Designing a minibinder against 7,8-dihydroneopterin aldolase

The most distinctive residue of this site is a tryptophan in one of the target's loops, offering a broad aromatic face and a ring NH that can donate a hydrogen bond. Nearby lie a helix bearing glutamates and an isoleucine, and strands bearing a tyrosine, a glutamine and a methionine. The target is bacterial 7,8-dihydroneopterin aldolase, an enzyme of folate synthesis, and the binder is a helical protein of 66 residues. All structures and effects on binding described here are a model's predictions, presumably sensible but not measured.

Target sequence: MDRIIIEDLQVYAYHGVAQEERTIGQMFFVSLRIGSNLERAAASDDVNDTLNYADLCNDVQTVMQSGKCNLIEAAAMNIIQHLFRKYSDIAEISITLKKPWAPMGHHLKYAAVELERKRGDKDEW

Starting binder sequence: SLREEMRALFRKHGLSEDDFQQFSVQLEHTGQNADLPLRWARLMGIPSLIEAVEEVRELQREYRAQ

Structure prediction before any mutation:
Amino acid sequence: MDRIIIEDLQVYAYHGVAQEERTIGQMFFVSLRIGSNLERAAASDDVNDTLNYADLCNDVQTVMQSGKCNLIEAAAMNIIQHLFRKYSDIAEISITLKKPWAPMGHHLKYAAVELERKRGDKDEW
Amino acid sequence: SLREEMRALFRKHGLSEDDFQQFSVQLEHTGQNADLPLRWARLMGIPSLIEAVEEVRELQREYRAQ
């Protein structure tokens, strides 16, 4: 399946359980692999026939900055749900949401979640 | 420059360039108020980071006095 890839988009946001996370904030990295048929855009050379990656980046930033989740699992799912709702041509989404400076008492490069969803997957969990 | 002196302080304490970049972005978003990244560093519990950020706070004071 054809994919659009966004790798390590930087978004400053306030997700987390700790009060400092919710008030001071930190930089997050968001990566997306979006499954969509790109044949029409490839044939037409028309930006209106593709998923505009600039619009996708703005959408991610807006969702990440519109609220404060406790868990990055929830923040990642909010992005997935928003993109499925906004873009009917998206067949599947893989997201990696990295928290590279988490205040958790260990010196590590990052903690992250990785979610994958196909259009029509059950949302009951 | 102040930024390069801050980077040198991080290197002096054995901190990575990634640590410095994360600190630098946080410092920017907190209006250059190093007290907030210092509170973050204490929550992380990393002694070398705490010391580095304390030294940045002192360095900022010296720059403002110039």

The tryptophan is target W101. The binder meets the site mainly with its second and third helices, plus a loop and the fourth helix. Each mutant carries one swap in the binder and is compared with the baseline, meaning the best design so far.

We begin with F23Y, in the second helix, and predicted binding is essentially unchanged. The phenylalanine rests against target W101, and the tyrosine does likewise. Its added hydroxyl finds no hydrogen bond on the target, so the two rings seem to do the same job. The baseline keeps F23.

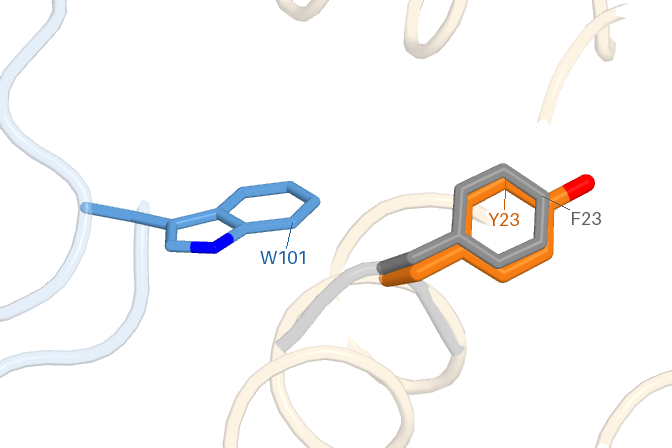
The F23Y swap beside target W101, with the old side chain in gray, the new one in orange and target residues in blue. The close-ups each come from a single predicted structure, whose polar contacts are dashed; the text goes by what most predictions agree on, which may be fewer bonds.

Q26M, also in the second helix, is computed to be favorable. The binder's glutamine lies against target I24 and W101 and hydrogen bonds to the backbone of target G25. Methionine gives up that bond but keeps both neighbors. A flexible nonpolar chain plausibly suits the space between an isoleucine and a tryptophan better than an amide, which is costly to strip of water. M26 joins the baseline.

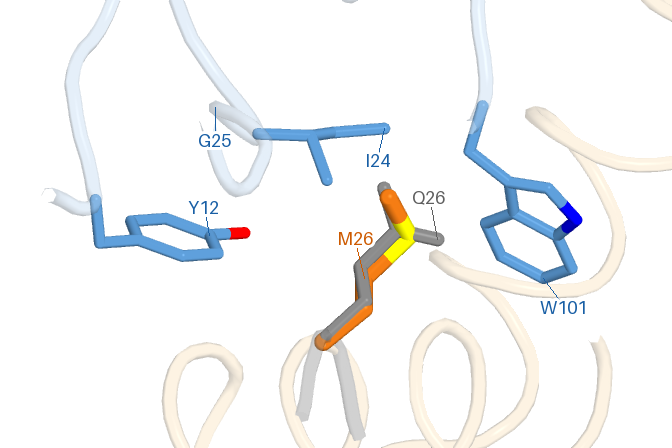
The Q26M swap with target Y12, I24, G25 and W101.

With H29Q, predicted binding is reduced. Both side chains touch target Y12 from the second helix, so the partner is the same. The difference may be one of shape, since a flat histidine ring can settle against a tyrosine more neatly than a flexible glutamine. H29 stays.

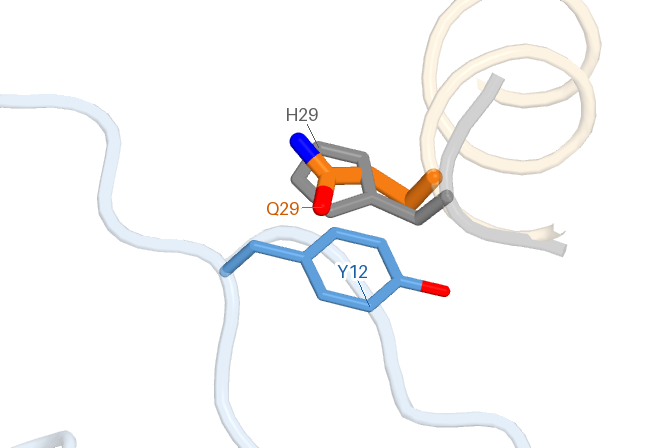
The H29Q swap next to target Y12.

M26R is computed to be strongly unfavorable. Arginine still reaches target I24 and W101 and adds target Q26, while elsewhere binder D19 leans onto W101 and binder M44 loses target P103. The likely trouble is a long, positively charged side chain in nonpolar surroundings, with no salt bridge to compensate. Touching more of the target need not help, and the baseline retains M26.

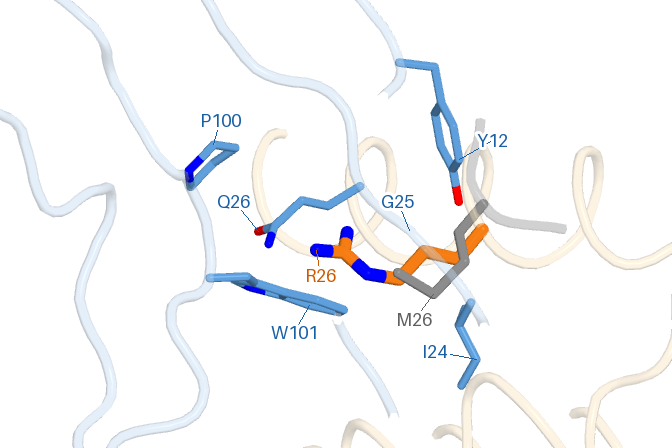
The M26R swap among target Y12, I24, G25, Q26, P100 and W101.

In the third helix, L43S greatly reduces predicted binding. Leucine spans target E20 and P103, whereas the small, polar serine reaches only E20. Binder W40 also loses its contacts with target G25 and P103 and its hydrogen bond to the W101 backbone, although binder M26 gains target Q26 and binder R39 gains target I24. The leucine probably both covers the proline and helps seat its own helix. It remains in place.

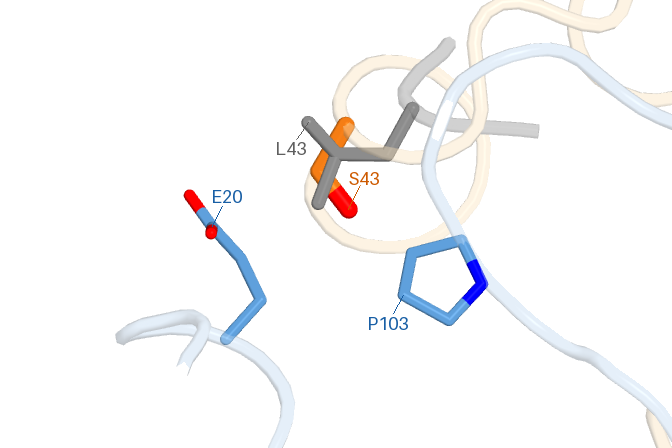
The L43S swap with target E20 and P103.

R39Q, a turn earlier in that helix, is computed to be unfavorable. Arginine lies along target E20, while glutamine leaves E20 and touches target I24 instead. It is tempting to blame the loss of a positive charge near a glutamate, but this swap changes length and shape too, so it cannot establish that. The baseline keeps R39.

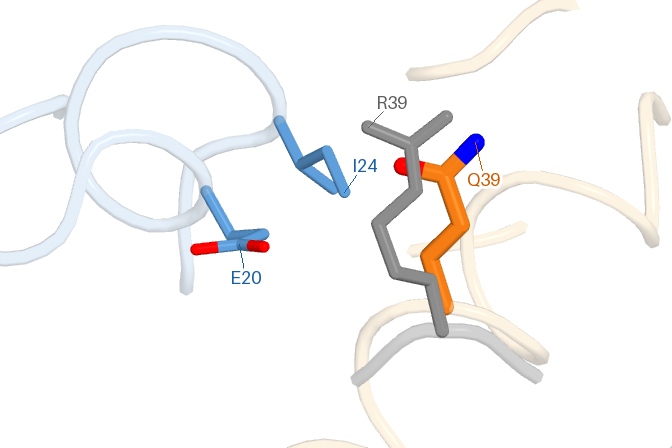
The R39Q swap near target E20 and I24.

For D19Y, in the second helix, predicted binding is sharply reduced. Aspartate accepts a hydrogen bond from target W101, and tyrosine replaces this with simple contact. The interface shifts as well: binder W40 loses its hold on target G25 and P103, and its hydrogen bond moves from the backbone of W101 to that of G25. New contacts from binder Q22 to target M27 and from binder M26 to target Q26 do not compensate. This spot appears to suit a small acceptor better than a bulky ring, and D19 is retained.

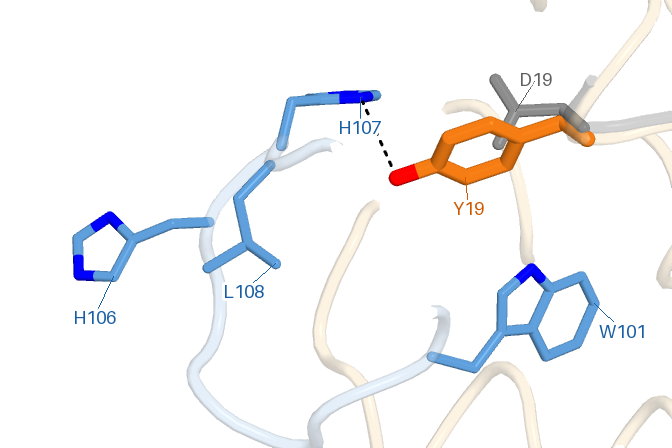
The D19Y swap with target W101, H106, H107 and L108.

L49M, in the fourth helix, makes no appreciable difference to predicted binding. Leucine and methionine both touch target W101, and being similar in size and nonpolar, they seem interchangeable here. The baseline continues with L49.

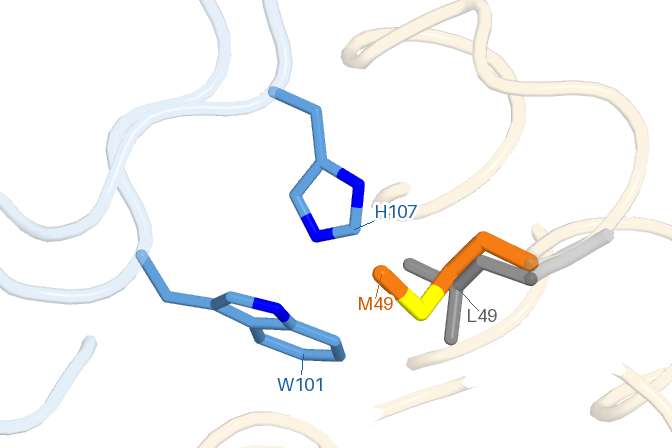
The L49M swap near target W101 and H107.

With W40F, in the third helix, predicted binding is improved. The binder's tryptophan contacts target E20, E21, I24, G25, Q26, W101 and P103, and hydrogen bonds to the W101 backbone. Phenylalanine gives up G25, P103 and that bond while keeping the rest. Meanwhile binder Q22 leaves target P100, settles against target M27 and bonds to its backbone, and binder M26 gains target Q26.

One reading is that the smaller ring lets the neighboring helix seat better. The result also suggests that the W40 contacts lost with L43S and D19Y do not alone explain those outcomes. F40 is carried forward.

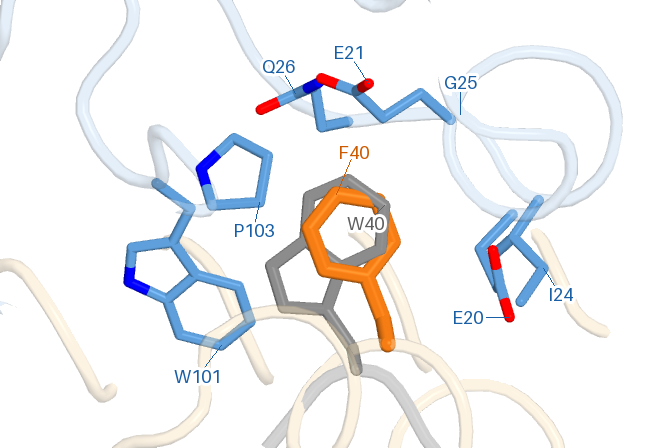
The W40F swap surrounded by target E20, E21, I24, G25, Q26, W101 and P103.

F40Y is computed to be favorable. Tyrosine keeps the phenylalanine's contacts with target E20, E21, I24, Q26 and W101, and adds hydrogen bonds to target Q26 and the W101 backbone. The residues differ only by a hydroxyl, so these bonds are the likely source of the gain. Compare F23Y, where the same added group finds no partner on the target and brings no predicted benefit. Y40 enters the baseline.

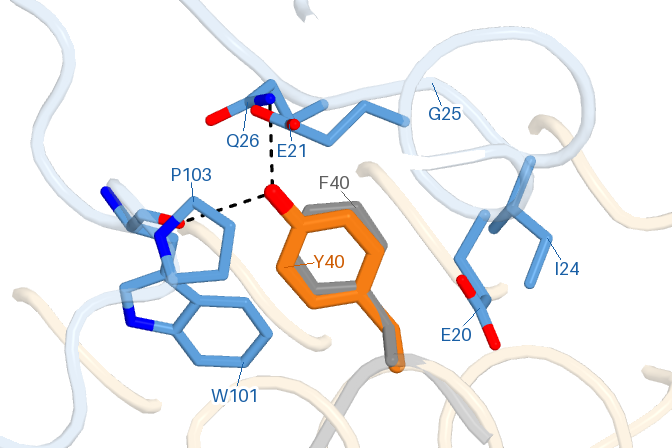
The F40Y swap with target E20, E21, I24, G25, Q26, W101 and P103.

R39E leaves predicted binding about where it is. In the current baseline, arginine lies against target E20 and I24 and forms a salt bridge with E20, whereas glutamate only grazes them. Reversing the charge therefore costs little, although the milder R39Q is unfavorable on an earlier baseline. The contacts do not explain this difference, and we cannot call the salt bridge essential. R39 stays.

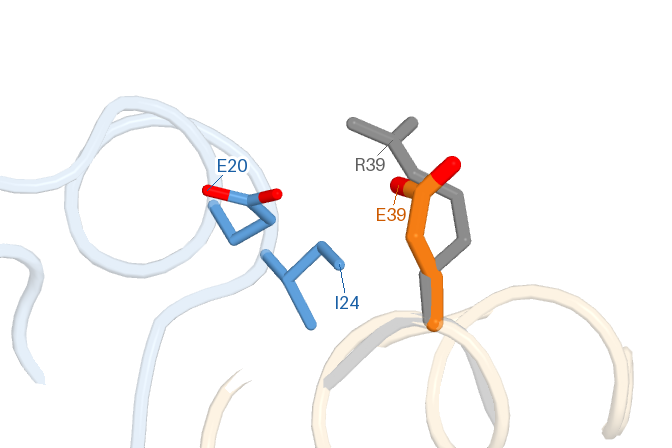
The R39E swap beside target E20 and I24.

Back in the second helix, Q21M is computed to be neutral. Glutamine scarcely reaches target Q10 and M27, and methionine makes firmer contact with M27. The position seems to lie at the rim of the interface, where a little extra nonpolar contact counts for little. The baseline keeps Q21.

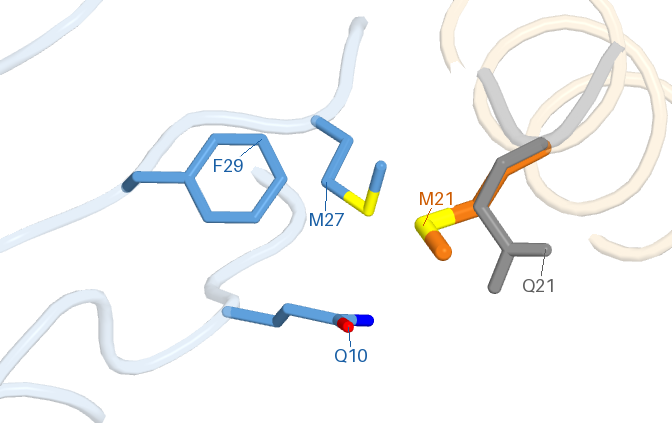
The Q21M swap near target Q10, M27 and F29.

With M26Y, predicted binding is greatly reduced. Methionine fits among target I24, Q26 and W101, but the tyrosine mutant cannot be placed on the target with confidence, so it has no reliable contacts to interpret. A rigid ring may simply be too wide. Taken with the glutamine and arginine results, this suggests a space best filled by a slim, flexible, nonpolar chain, and M26 remains.

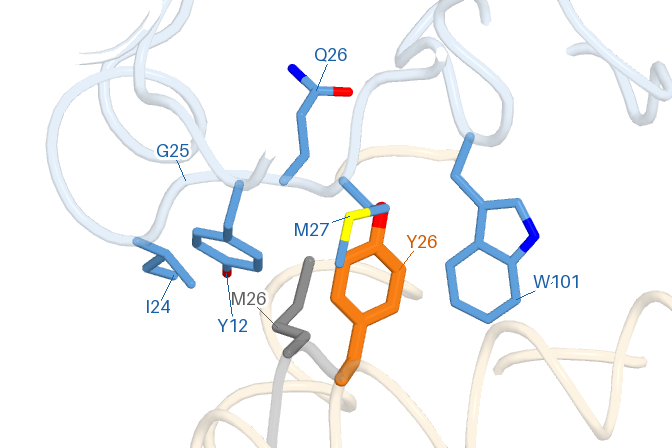
The M26Y swap with target Y12, I24, G25, Q26, M27 and W101.

Q22M has no clear effect on predicted binding. From the second helix, glutamine touches target M27 and W101 and hydrogen bonds to the M27 backbone. Methionine loses the bond but keeps both neighbors and extends to target F29 and P100. The wider nonpolar contact may roughly repay the lost bond. Q22 is kept.

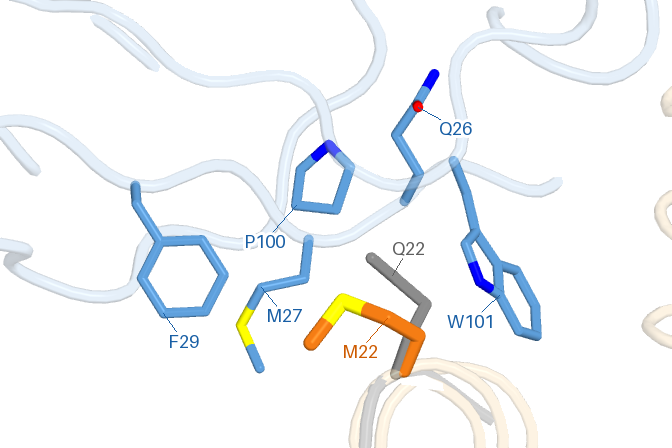
The Q22M swap among target Q26, M27, F29, P100 and W101.

I46M, in the loop after the third helix, is computed to be unfavorable. Isoleucine nestles against target G105, H106 and H107, while methionine holds only H107. The compact, branched side chain apparently matches this stretch of target loop better than a longer, unbranched one, so nonpolar character alone seems insufficient. The baseline retains I46.

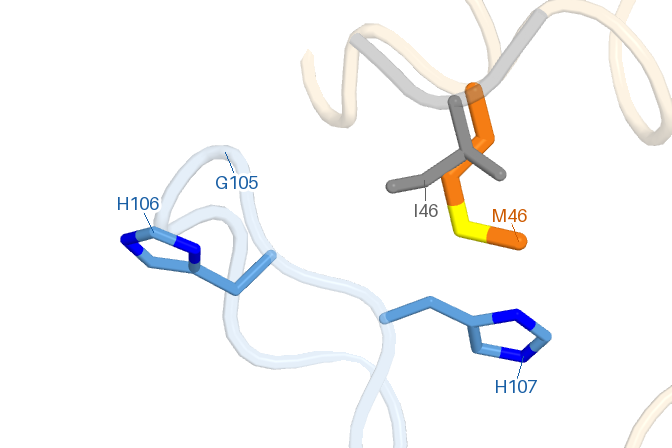
The I46M swap alongside target G105, H106 and H107.

With V25A, in the second helix, predicted binding is practically unchanged. Valine touches target Y12 and M27, and alanine keeps only Y12. As with Q21M, side-chain contact with M27 seems to matter little. V25 stays.

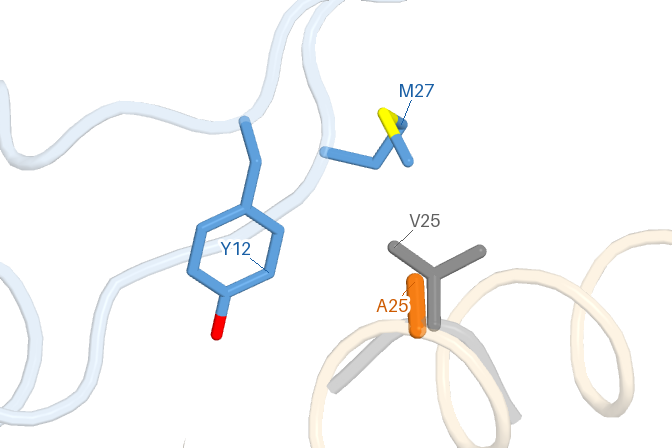
The V25A swap next to target Y12 and M27.

F23M is computed to be about neutral. Methionine rests against target W101 just as phenylalanine does. Together with F23Y, this suggests that the position can cover the tryptophan with or without an aromatic ring. The baseline keeps F23.

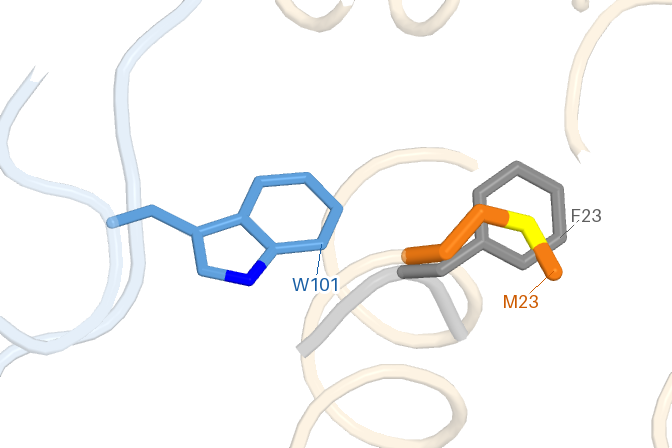
The F23M swap beside target W101.

The best design overall is the baseline established by F40Y. It differs from the start by Q26M and W40Y, the latter reached by way of phenylalanine. Its predicted binding is greatly improved over the starting design, and its interface is modelled with confidence.

Final binder sequence: SLREEMRALFRKHGLSEDDFQQFSVMLEHTGQNADLPLRYARLMGIPSLIEAVEEVRELQREYRAQ

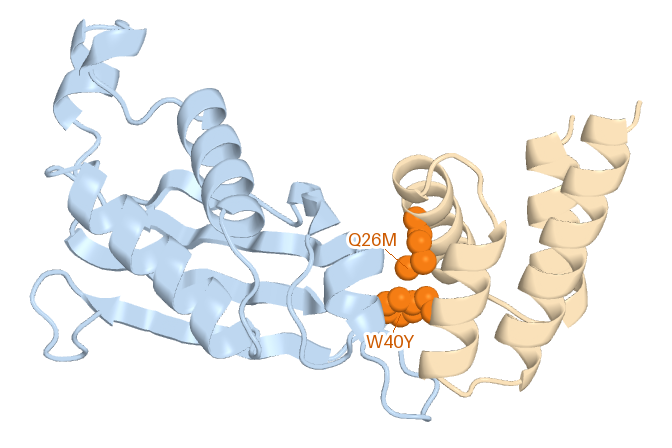
The whole final complex, with the target in pale blue, the binder in pale orange and the side chains that differ from the start as orange spheres.

The predictions favor a binder that encloses target W101 with nonpolar side chains while supplying a few well-placed hydrogen bonds. Binder position 26 does best with methionine, between target I24 and W101, and position 40 with tyrosine, whose hydroxyl can reach target Q26 and the W101 backbone. Around these, the predictions favor a small acceptor, aspartate, at 19, bonding to target W101 and H107 in the final model; leucine at 43, over target P103; branched isoleucine at 46, against target G105 to H107; and a histidine ring at 29, beside target Y12.

Binder positions 21, 22, 23, 25 and 49 tolerate the swaps tried, and position 39 accepts arginine or glutamate, though glutamine is computed to be unfavorable there. The predictions weigh most heavily against a positive charge or a bulky ring at 26, a bulky ring at 19, and a small polar residue at 43.